Reading an antibody interface with V/A-type ATPase subunit F

The starting design is an antibody Fv modelled against subunit F of the V/A-type H+-transporting ATPase from Desulfurobacteriaceae. All structures and outcomes here are computed, not measured.

Target: MKVIFIGNEKECAGFRLGGVETVTVNSEKEFREKVEELILDENTGILIIPDRFYTTFLPFSETLRKRERPVVVFVPSFNGIHLKRDLKEFLYGILGIG

Starting design: VH: QVQLVQSGAELKKPGSSVKVSCKASGYTFTSRYMNWVKQAPGQGLEWIGRILPKSGNTHYNQDFKDKATLTVDKSTNTAYMELSSLRSEDTAVYYCARSSILSFRDWGQGTLVTVSS VL: DIQMTQSPSTLSASVGDRVTITCKASENSGDPVSWYQQKPGKAPKLLIYGNSFLDTGVPSRFSGSGSGTDFTLTISSLQPDDFATYYCGQNTDILSTFGQGTKVEVK

In silico complex, binder last:
Amino acid sequence: MKVIFIGNEKECAGFRLGGVETVTVNSEKEFREKVEELILDENTGILIIPDRFYTTFLPFSETLRKRERPVVVFVPSFNGIHLKRDLKEFLYGILGIG
Amino acid sequence: QVQLVQSGAELKKPGSSVKVSCKASGYTFTSRYMNWVKQAPGQGLEWIGRILPKSGNTHYNQDFKDKATLTVDKSTNTAYMELSSLRSEDTAVYYCARSSILSFRDWGQGTLVTVSS
Amino acid sequence: DIQMTQSPSTLSASVGDRVTITCKASENSGDPVSWYQQKPGKAPKLLIYGNSFLDTGVPSRFSGSGSGTDFTLTISSLQPDDFATYYCGQNTDILSTFGQGTKVEVK
């Protein structure tokens, strides 16, 4: 089972530094198409989404409520500056690493 | 953009079989279920089944499990539905449709299959 | 898992009317409903997904509501382009089901 982040390239670069697999999207339309592919992929265990996509994600939330996976986690949208430190602490809190 | 282009109309005799194709473009063919839907003349939509091209995994409406067989050719991005032992009640327009978890957004143009003696 | 029952089967209406179509699931699966419009000779067109979300380009006079087993499509002020047949549909992990359709025709 994979932990995957979906967001813009600045955010993805930060998550890759934290060892998280990433998918880069450049628009809300691209997010909508790509996020569904990740939900349907049996290997997606945890899906990390910037909070700016919360409203766009709402249509999927009812269906996912009854599923064991993926576990969806919303994070603050970042500009990439200090993301490495914040991500490491976030992953320790959410994923129980360490 | 997503496009689903189906094979042309078919005229068949009872007892024969037919294979309808649906060529997909504009998305990653292996990542989404392809569905088939029947619409008999003057009737509503009836879901037949779906196939995930990546794995070949299928789900069928119980009413069609002995009638329809779904396959894919990943090298040509084409889905197929074969209908066996054709009868007059199999006369219909058949659609392919790409599903999401939520809906069927992308549909082929439909293929008329006519079964007559 | 589920039968979807639409009502009415046929609806006569005039331009400007408020039109309401209902769809009832035989059991509550927790899955959302979608709504489709179909005109003669054409493939169905998605209008509403996730019970209430409009697909891109669908006019705002269309709205969807409902949860559990009872779902509604509403056209707030019917336009000439809206005379068509409407279907509800529901997708589960393993099955998809359509309602039998509602034909909206000129009064």

Numbering is sequential along each chain. Binder residues carry VH or VL, and all others belong to the target.

The Fv sits across a mostly helical surface. VH R32 and VH R98 face an acidic patch around E33 and E36, while VH I101 and VH L102 in CDR-H3 cover I39, L40, P59, F60 and T63. VL Y49 and VL F53 rest against P59, and VL D31 and VL D93 pair with K66 and R67. This design begins as the current lead, on which each mutant is built and against which it is compared.

How do VH R32S, VL Y49D and VL F53S affect the predicted favourability of binding? It goes down. VH S32 cannot make the arginine's salt bridges to E33 and E36, VL D49 leaves P59, and VL S53 only grazes it. New contacts at L40 and D41 apparently fail to compensate.

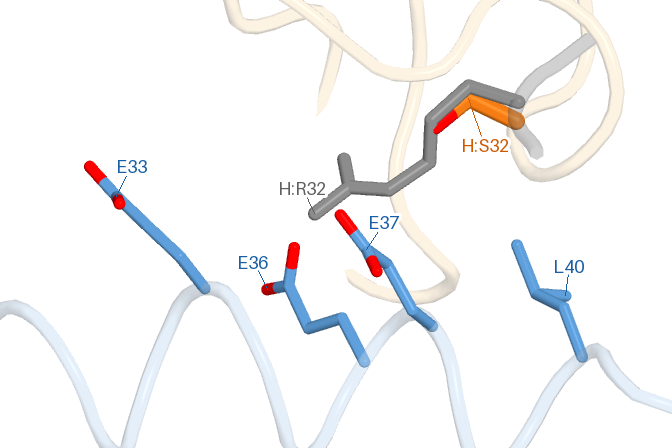
VH R32S near target E33, E36, E37 and L40, with the old side chain gray, the new one orange and the target blue. Here and below, any dashes link polar atoms that lie close in one sampled model; the text counts only contacts that most of the models share.

Are VH S31T, VH R32F and VH K54R a predicted gain, loss or wash? A large gain. VH T31 adds a hydrogen bond to E37, VH F32 trades salt bridges for packing along E33, E36 and E37, and VH R54 reaches D41. VH R105 now pairs with E33. The ring may suit the nonpolar stems of the glutamates, though the edits share the credit. This mutant becomes the current lead.

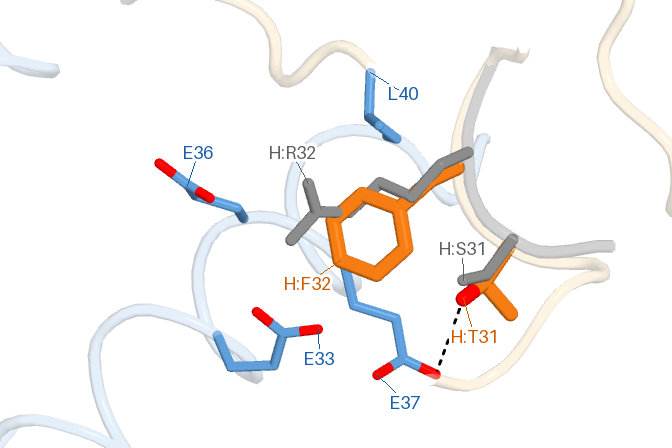
VH R32F and VH S31T beside target E33, E36, E37 and L40.

What happens to predicted affinity with VH R54I and VL Y49D? It falls sharply. VH I54 loses D41. VL Y49 lay against P59 and hydrogen-bonded to the target's R32, whereas aspartate keeps only a salt bridge to that arginine. An exposed charge pair may be a poor substitute for the ring.

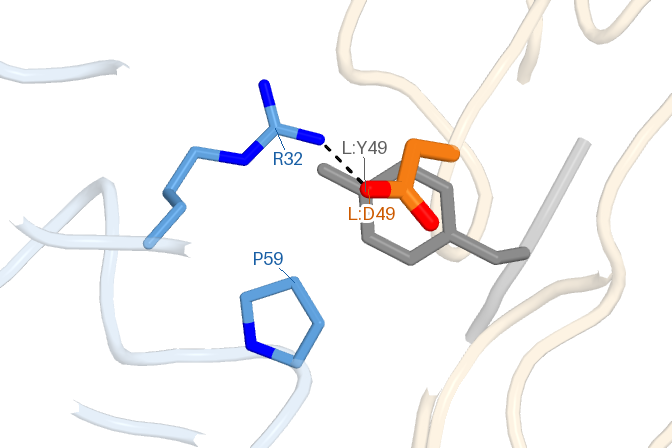
VL Y49D with target R32 and P59.

Do VH T28V, VH Y33F and VL F53Y affect modelled binding? They seem to: it weakens. VH position 28 still skims E37 and VH F33 still meets L40, but VL Y53 keeps P59 while losing L58. The added hydroxyl may fit that nonpolar spot poorly, although it is not tested alone.

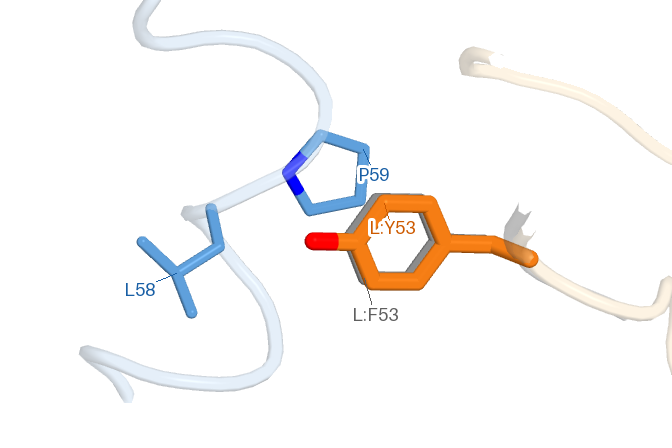
VL F53Y with target L58 and P59.

How does VL D55E affect the computed favourability of binding? It goes up. Both acids form a salt bridge with the target's R32, so the gain may come from glutamate's extra methylene allowing a more comfortable geometry. The edit joins the current lead.

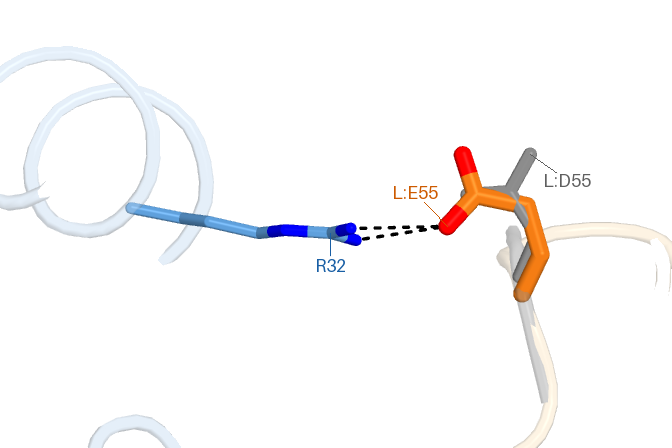
VL D55E with target R32.

Do VH S99I, VH S100Q and VH R105L make a predicted gain, loss or wash? A large loss. Previously VH S99 brushed L40, VH S100 sat against E36, and VH R105 paired with E33 and E36. The mutant cannot be placed reliably on the target, so its contacts are unknown. Crowding in CDR-H3 and the missing charge are both plausible causes.

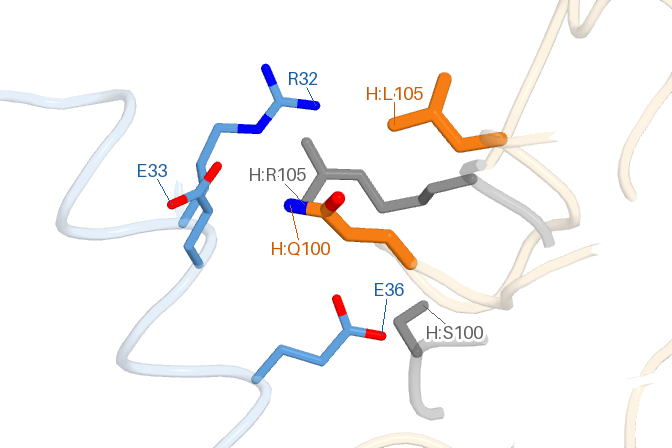
VH R105L and VH S100Q near target R32, E33 and E36.

What happens to expected affinity with VL P32I? It drops steeply. Proline only grazed T63, and isoleucine gains contact with E62, but the VL D31 salt bridge to K66 and the VH T31 hydrogen bond to E37 disappear. Proline's rigid backbone may hold CDR-L1 in a useful shape.

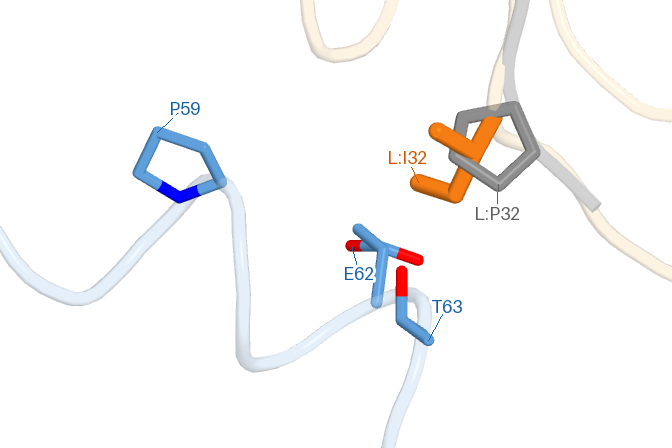
VL P32I among target P59, E62 and T63.

Do VH T31A and VH L52Y change predicted binding? They seem to: it improves. VH A31 stays against E37 without threonine's hydrogen bond, and VH Y52 reaches L40, where leucine made no steady contact. Covering this hydrophobic side chain is the likelier benefit, though neither edit is isolated. Both enter the current lead.

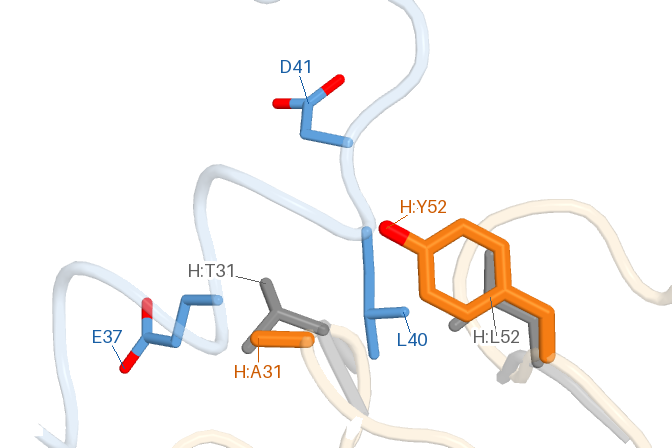
VH T31A and VH L52Y by target E37, L40 and D41.

How does VH F32R affect the modelled favourability of binding? It goes down. Arginine restores salt bridges to E33 and E36 but gives up the ring's contact with E37. VH Y52 also loses L40, VH I101 loses F60, and VH R105 loses E33. This lone edit suggests that packing is worth more here than charge, even on an acidic patch.

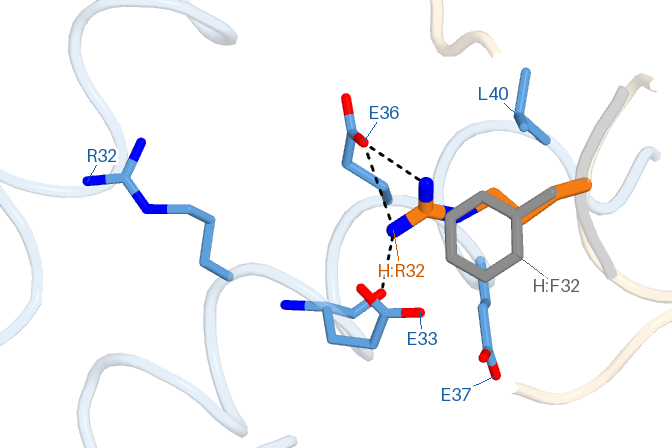
VH F32R with target R32, E33, E36, E37 and L40.

Are VL G30A and VL D93E a computed gain, loss or wash? A wash. VL position 30 remains marginal to K66, while the longer VL E93 lies more fully against R67 and VH I101 adds L40 and L64. The extra contact brings no clear advantage, and the current lead stays.

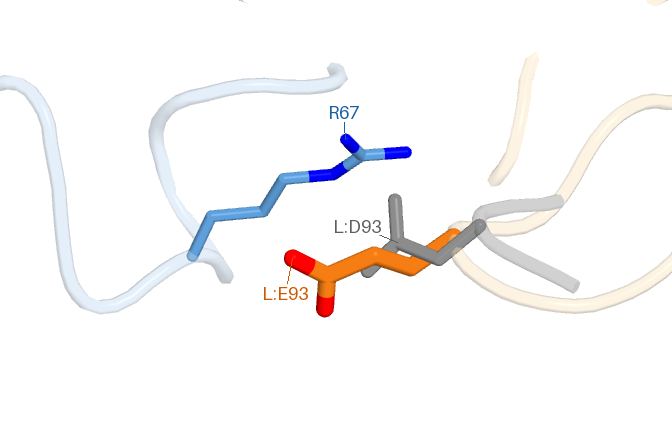
VL D93E with target R67.

What happens to predicted affinity with VH T28L, VH F32M and VH S100A? It holds about steady. VH L28 still only skims E37. VH M32 keeps E36 and E37 but loses E33, and VH A100 exchanges a hydrogen bond to E36 for nonpolar contact with E36 and L40. Neither the ring nor the hydroxyl appears essential in this combination. The current lead is retained.

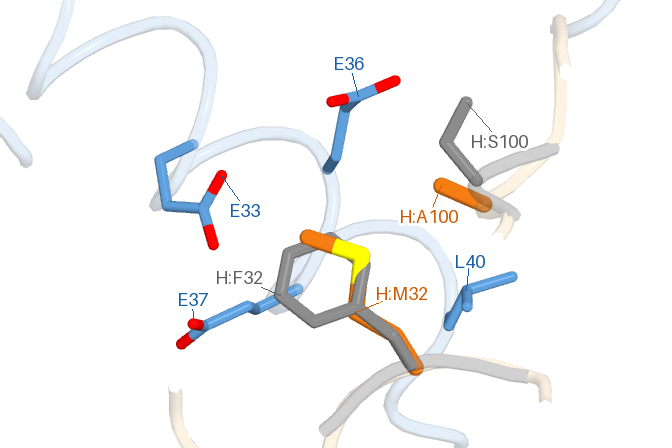
VH F32M and VH S100A beside target E33, E36, E37 and L40.

Do VH Y33K and VL Y49S affect expected binding? They seem to: it weakens greatly. VH K33 hardly reaches L40, which the tyrosine covered. VL S49 loses P59 and only brushes the target's R32. Neither replacement offers a broad, flat face, which probably explains the cost.

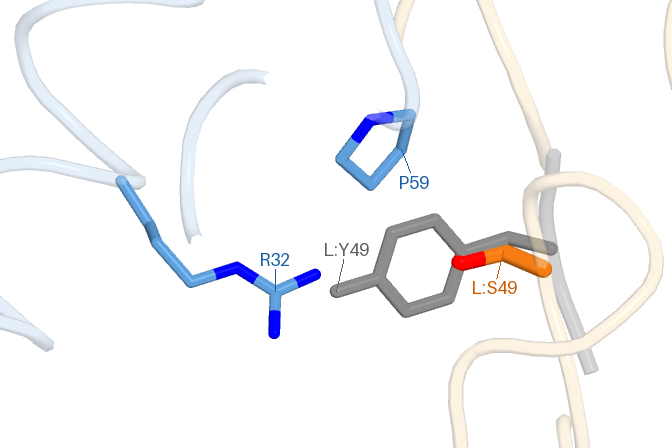
VL Y49S with target R32 and P59.

How do VH Y52R, VL D31A and VL F53N affect the predicted favourability of binding? It goes far down. VH R52 hydrogen-bonds to the backbone of L40 in place of the ring's packing, VL A31 cannot pair with K66, and VL N53 loses L58. The VH R54 salt bridge to D41 also goes. With losses on both chains, no one edit can be blamed.

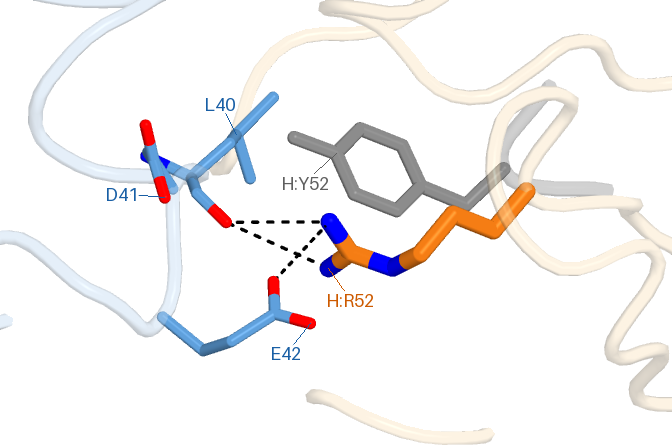
VH Y52R near target L40, D41 and E42.

Do VH Y27M, VH R98H and VH S100G give a modelled gain, loss or wash? A loss. VH M27 drops a faint contact with E33, VH H98 loses the salt bridge to it, and VH G100 lacks serine's hydrogen bond to E36. Histidine is shorter than arginine and mostly neutral, so weaker pairing with the acidic patch is a reasonable explanation.

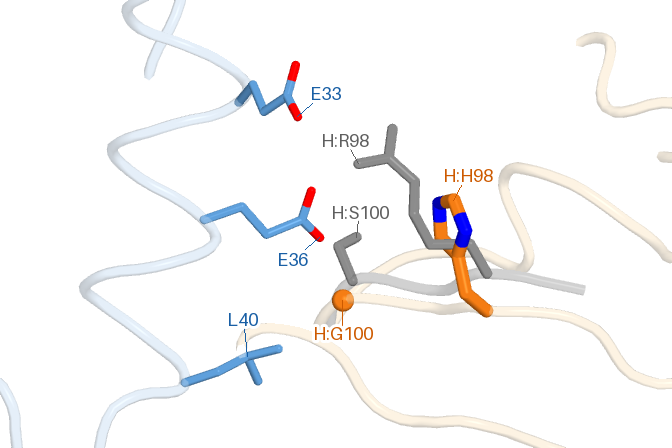
VH S100G and VH R98H near target E33, E36 and L40.

What happens to computed affinity with VH F32L, VH Y33N and VH Y52V? It falls sharply. VH L32 keeps E36 and E37 but not E33, VH N33 scarcely meets L40, and VH V52 falls short of it. VH R54 also loses D41. Methionine at VH position 32 kept the same partners as leucine in a tolerated mutant, so uncovering L40 looks the likelier cause.

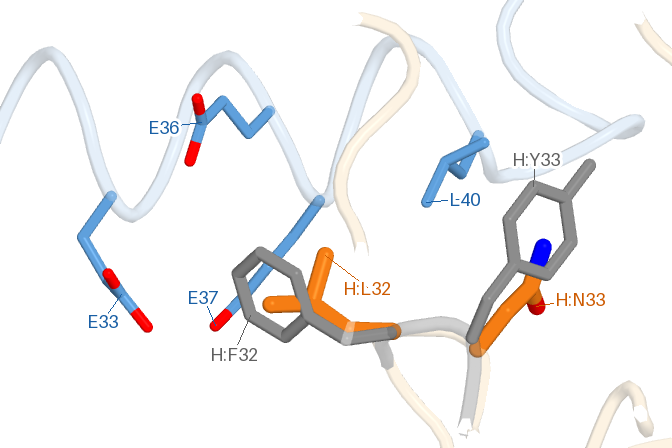
VH F32L and VH Y33N with target E33, E36, E37 and L40.

Does VH R54N affect predicted binding? It doesn't appear to. The salt bridge to D41 vanishes with nothing in its place, suggesting that this pair contributes little. That also casts suspicion on VL Y49D in the earlier mutant with VH R54I. The current lead keeps its arginine.

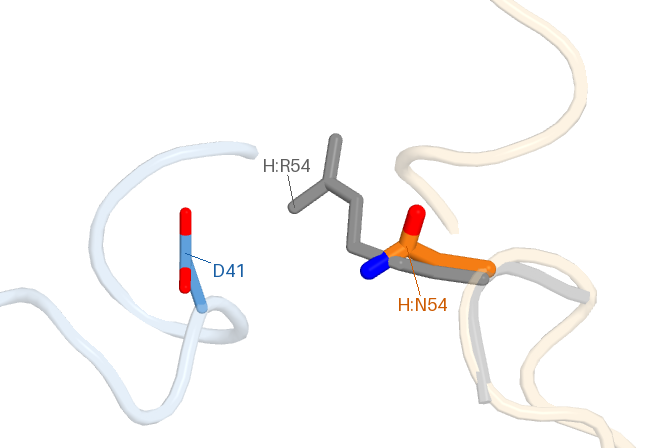
VH R54N with target D41.

How do VH Y27N, VH T28V and VL G50Y affect the expected favourability of binding? It goes down steeply. VH N27 leaves E33 and VH V28 still grazes E37. VL Y50 contacts P59 and E62, where glycine only brushed P59, yet VH F32 and VH R98 lose E33 and VH S100 loses its hydrogen bond to E36. The added bulk may shift the Fv, or CDR-H1 may need its tyrosine for support.

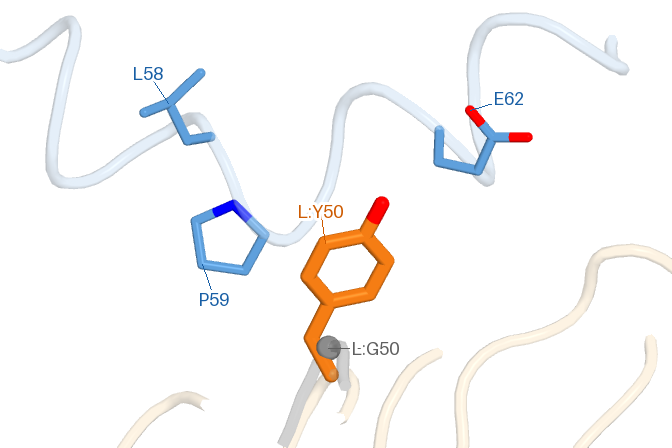
VL G50Y by target L58, P59 and E62.

Are VH F32R and VL I94T a predicted gain, loss or wash? A loss. VL position 94 makes no steady contact either way. VH R32 again pairs with E33 and E36 at the expense of E37, while VH S100 loses E36 and VH I101 loses R67. The result agrees with VH F32R alone.

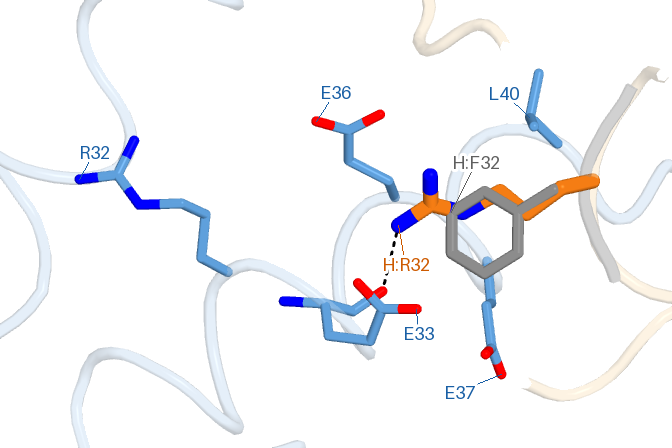
VH F32R amid target R32, E33, E36, E37 and L40.

The best design overall is therefore the current lead, which carries VH S31A, VH R32F, VH L52Y, VH K54R and VL D55E. It is predicted to bind far better than the start, with a confidently modelled interface.

Final design: VH: QVQLVQSGAELKKPGSSVKVSCKASGYTFTAFYMNWVKQAPGQGLEWIGRIYPRSGNTHYNQDFKDKATLTVDKSTNTAYMELSSLRSEDTAVYYCARSSILSFRDWGQGTLVTVSS VL: DIQMTQSPSTLSASVGDRVTITCKASENSGDPVSWYQQKPGKAPKLLIYGNSFLETGVPSRFSGSGSGTDFTLTISSLQPDDFATYYCGQNTDILSTFGQGTKVEVK

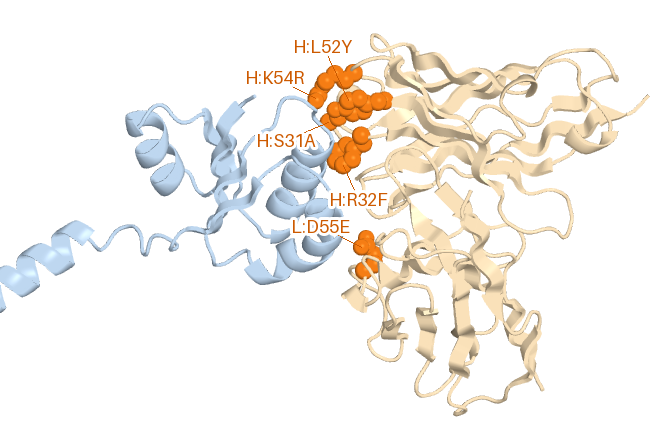
The final complex, with the target pale blue, the binder pale orange and side chains that differ from the start as orange spheres.

For this target, the predictions favor broad nonpolar contact supported by well-placed charges. Along E33, E36 and E37 they prefer phenylalanine to arginine at VH position 32, with methionine apparently tolerated. Positive charge seems better supplied by VH R98 and VH R105, with serine or alanine at VH position 100. They favor rings over L40, from VH Y33 and VH Y52, and around L58 and P59, from VL Y49 and VL F53. VH I101 and VH L102 fill the hydrophobic centre near F60, though neither is ever edited.

The target's R32 is best met by glutamate at VL position 55, and K66 by VL D31, with VL P32 kept beside it. The salt bridge to D41 looks dispensable. The predictions argue against replacing the interface rings with small or charged side chains and, less certainly because those edits come in groups, against adding bulk at VH positions 99 and 100 or VL position 50.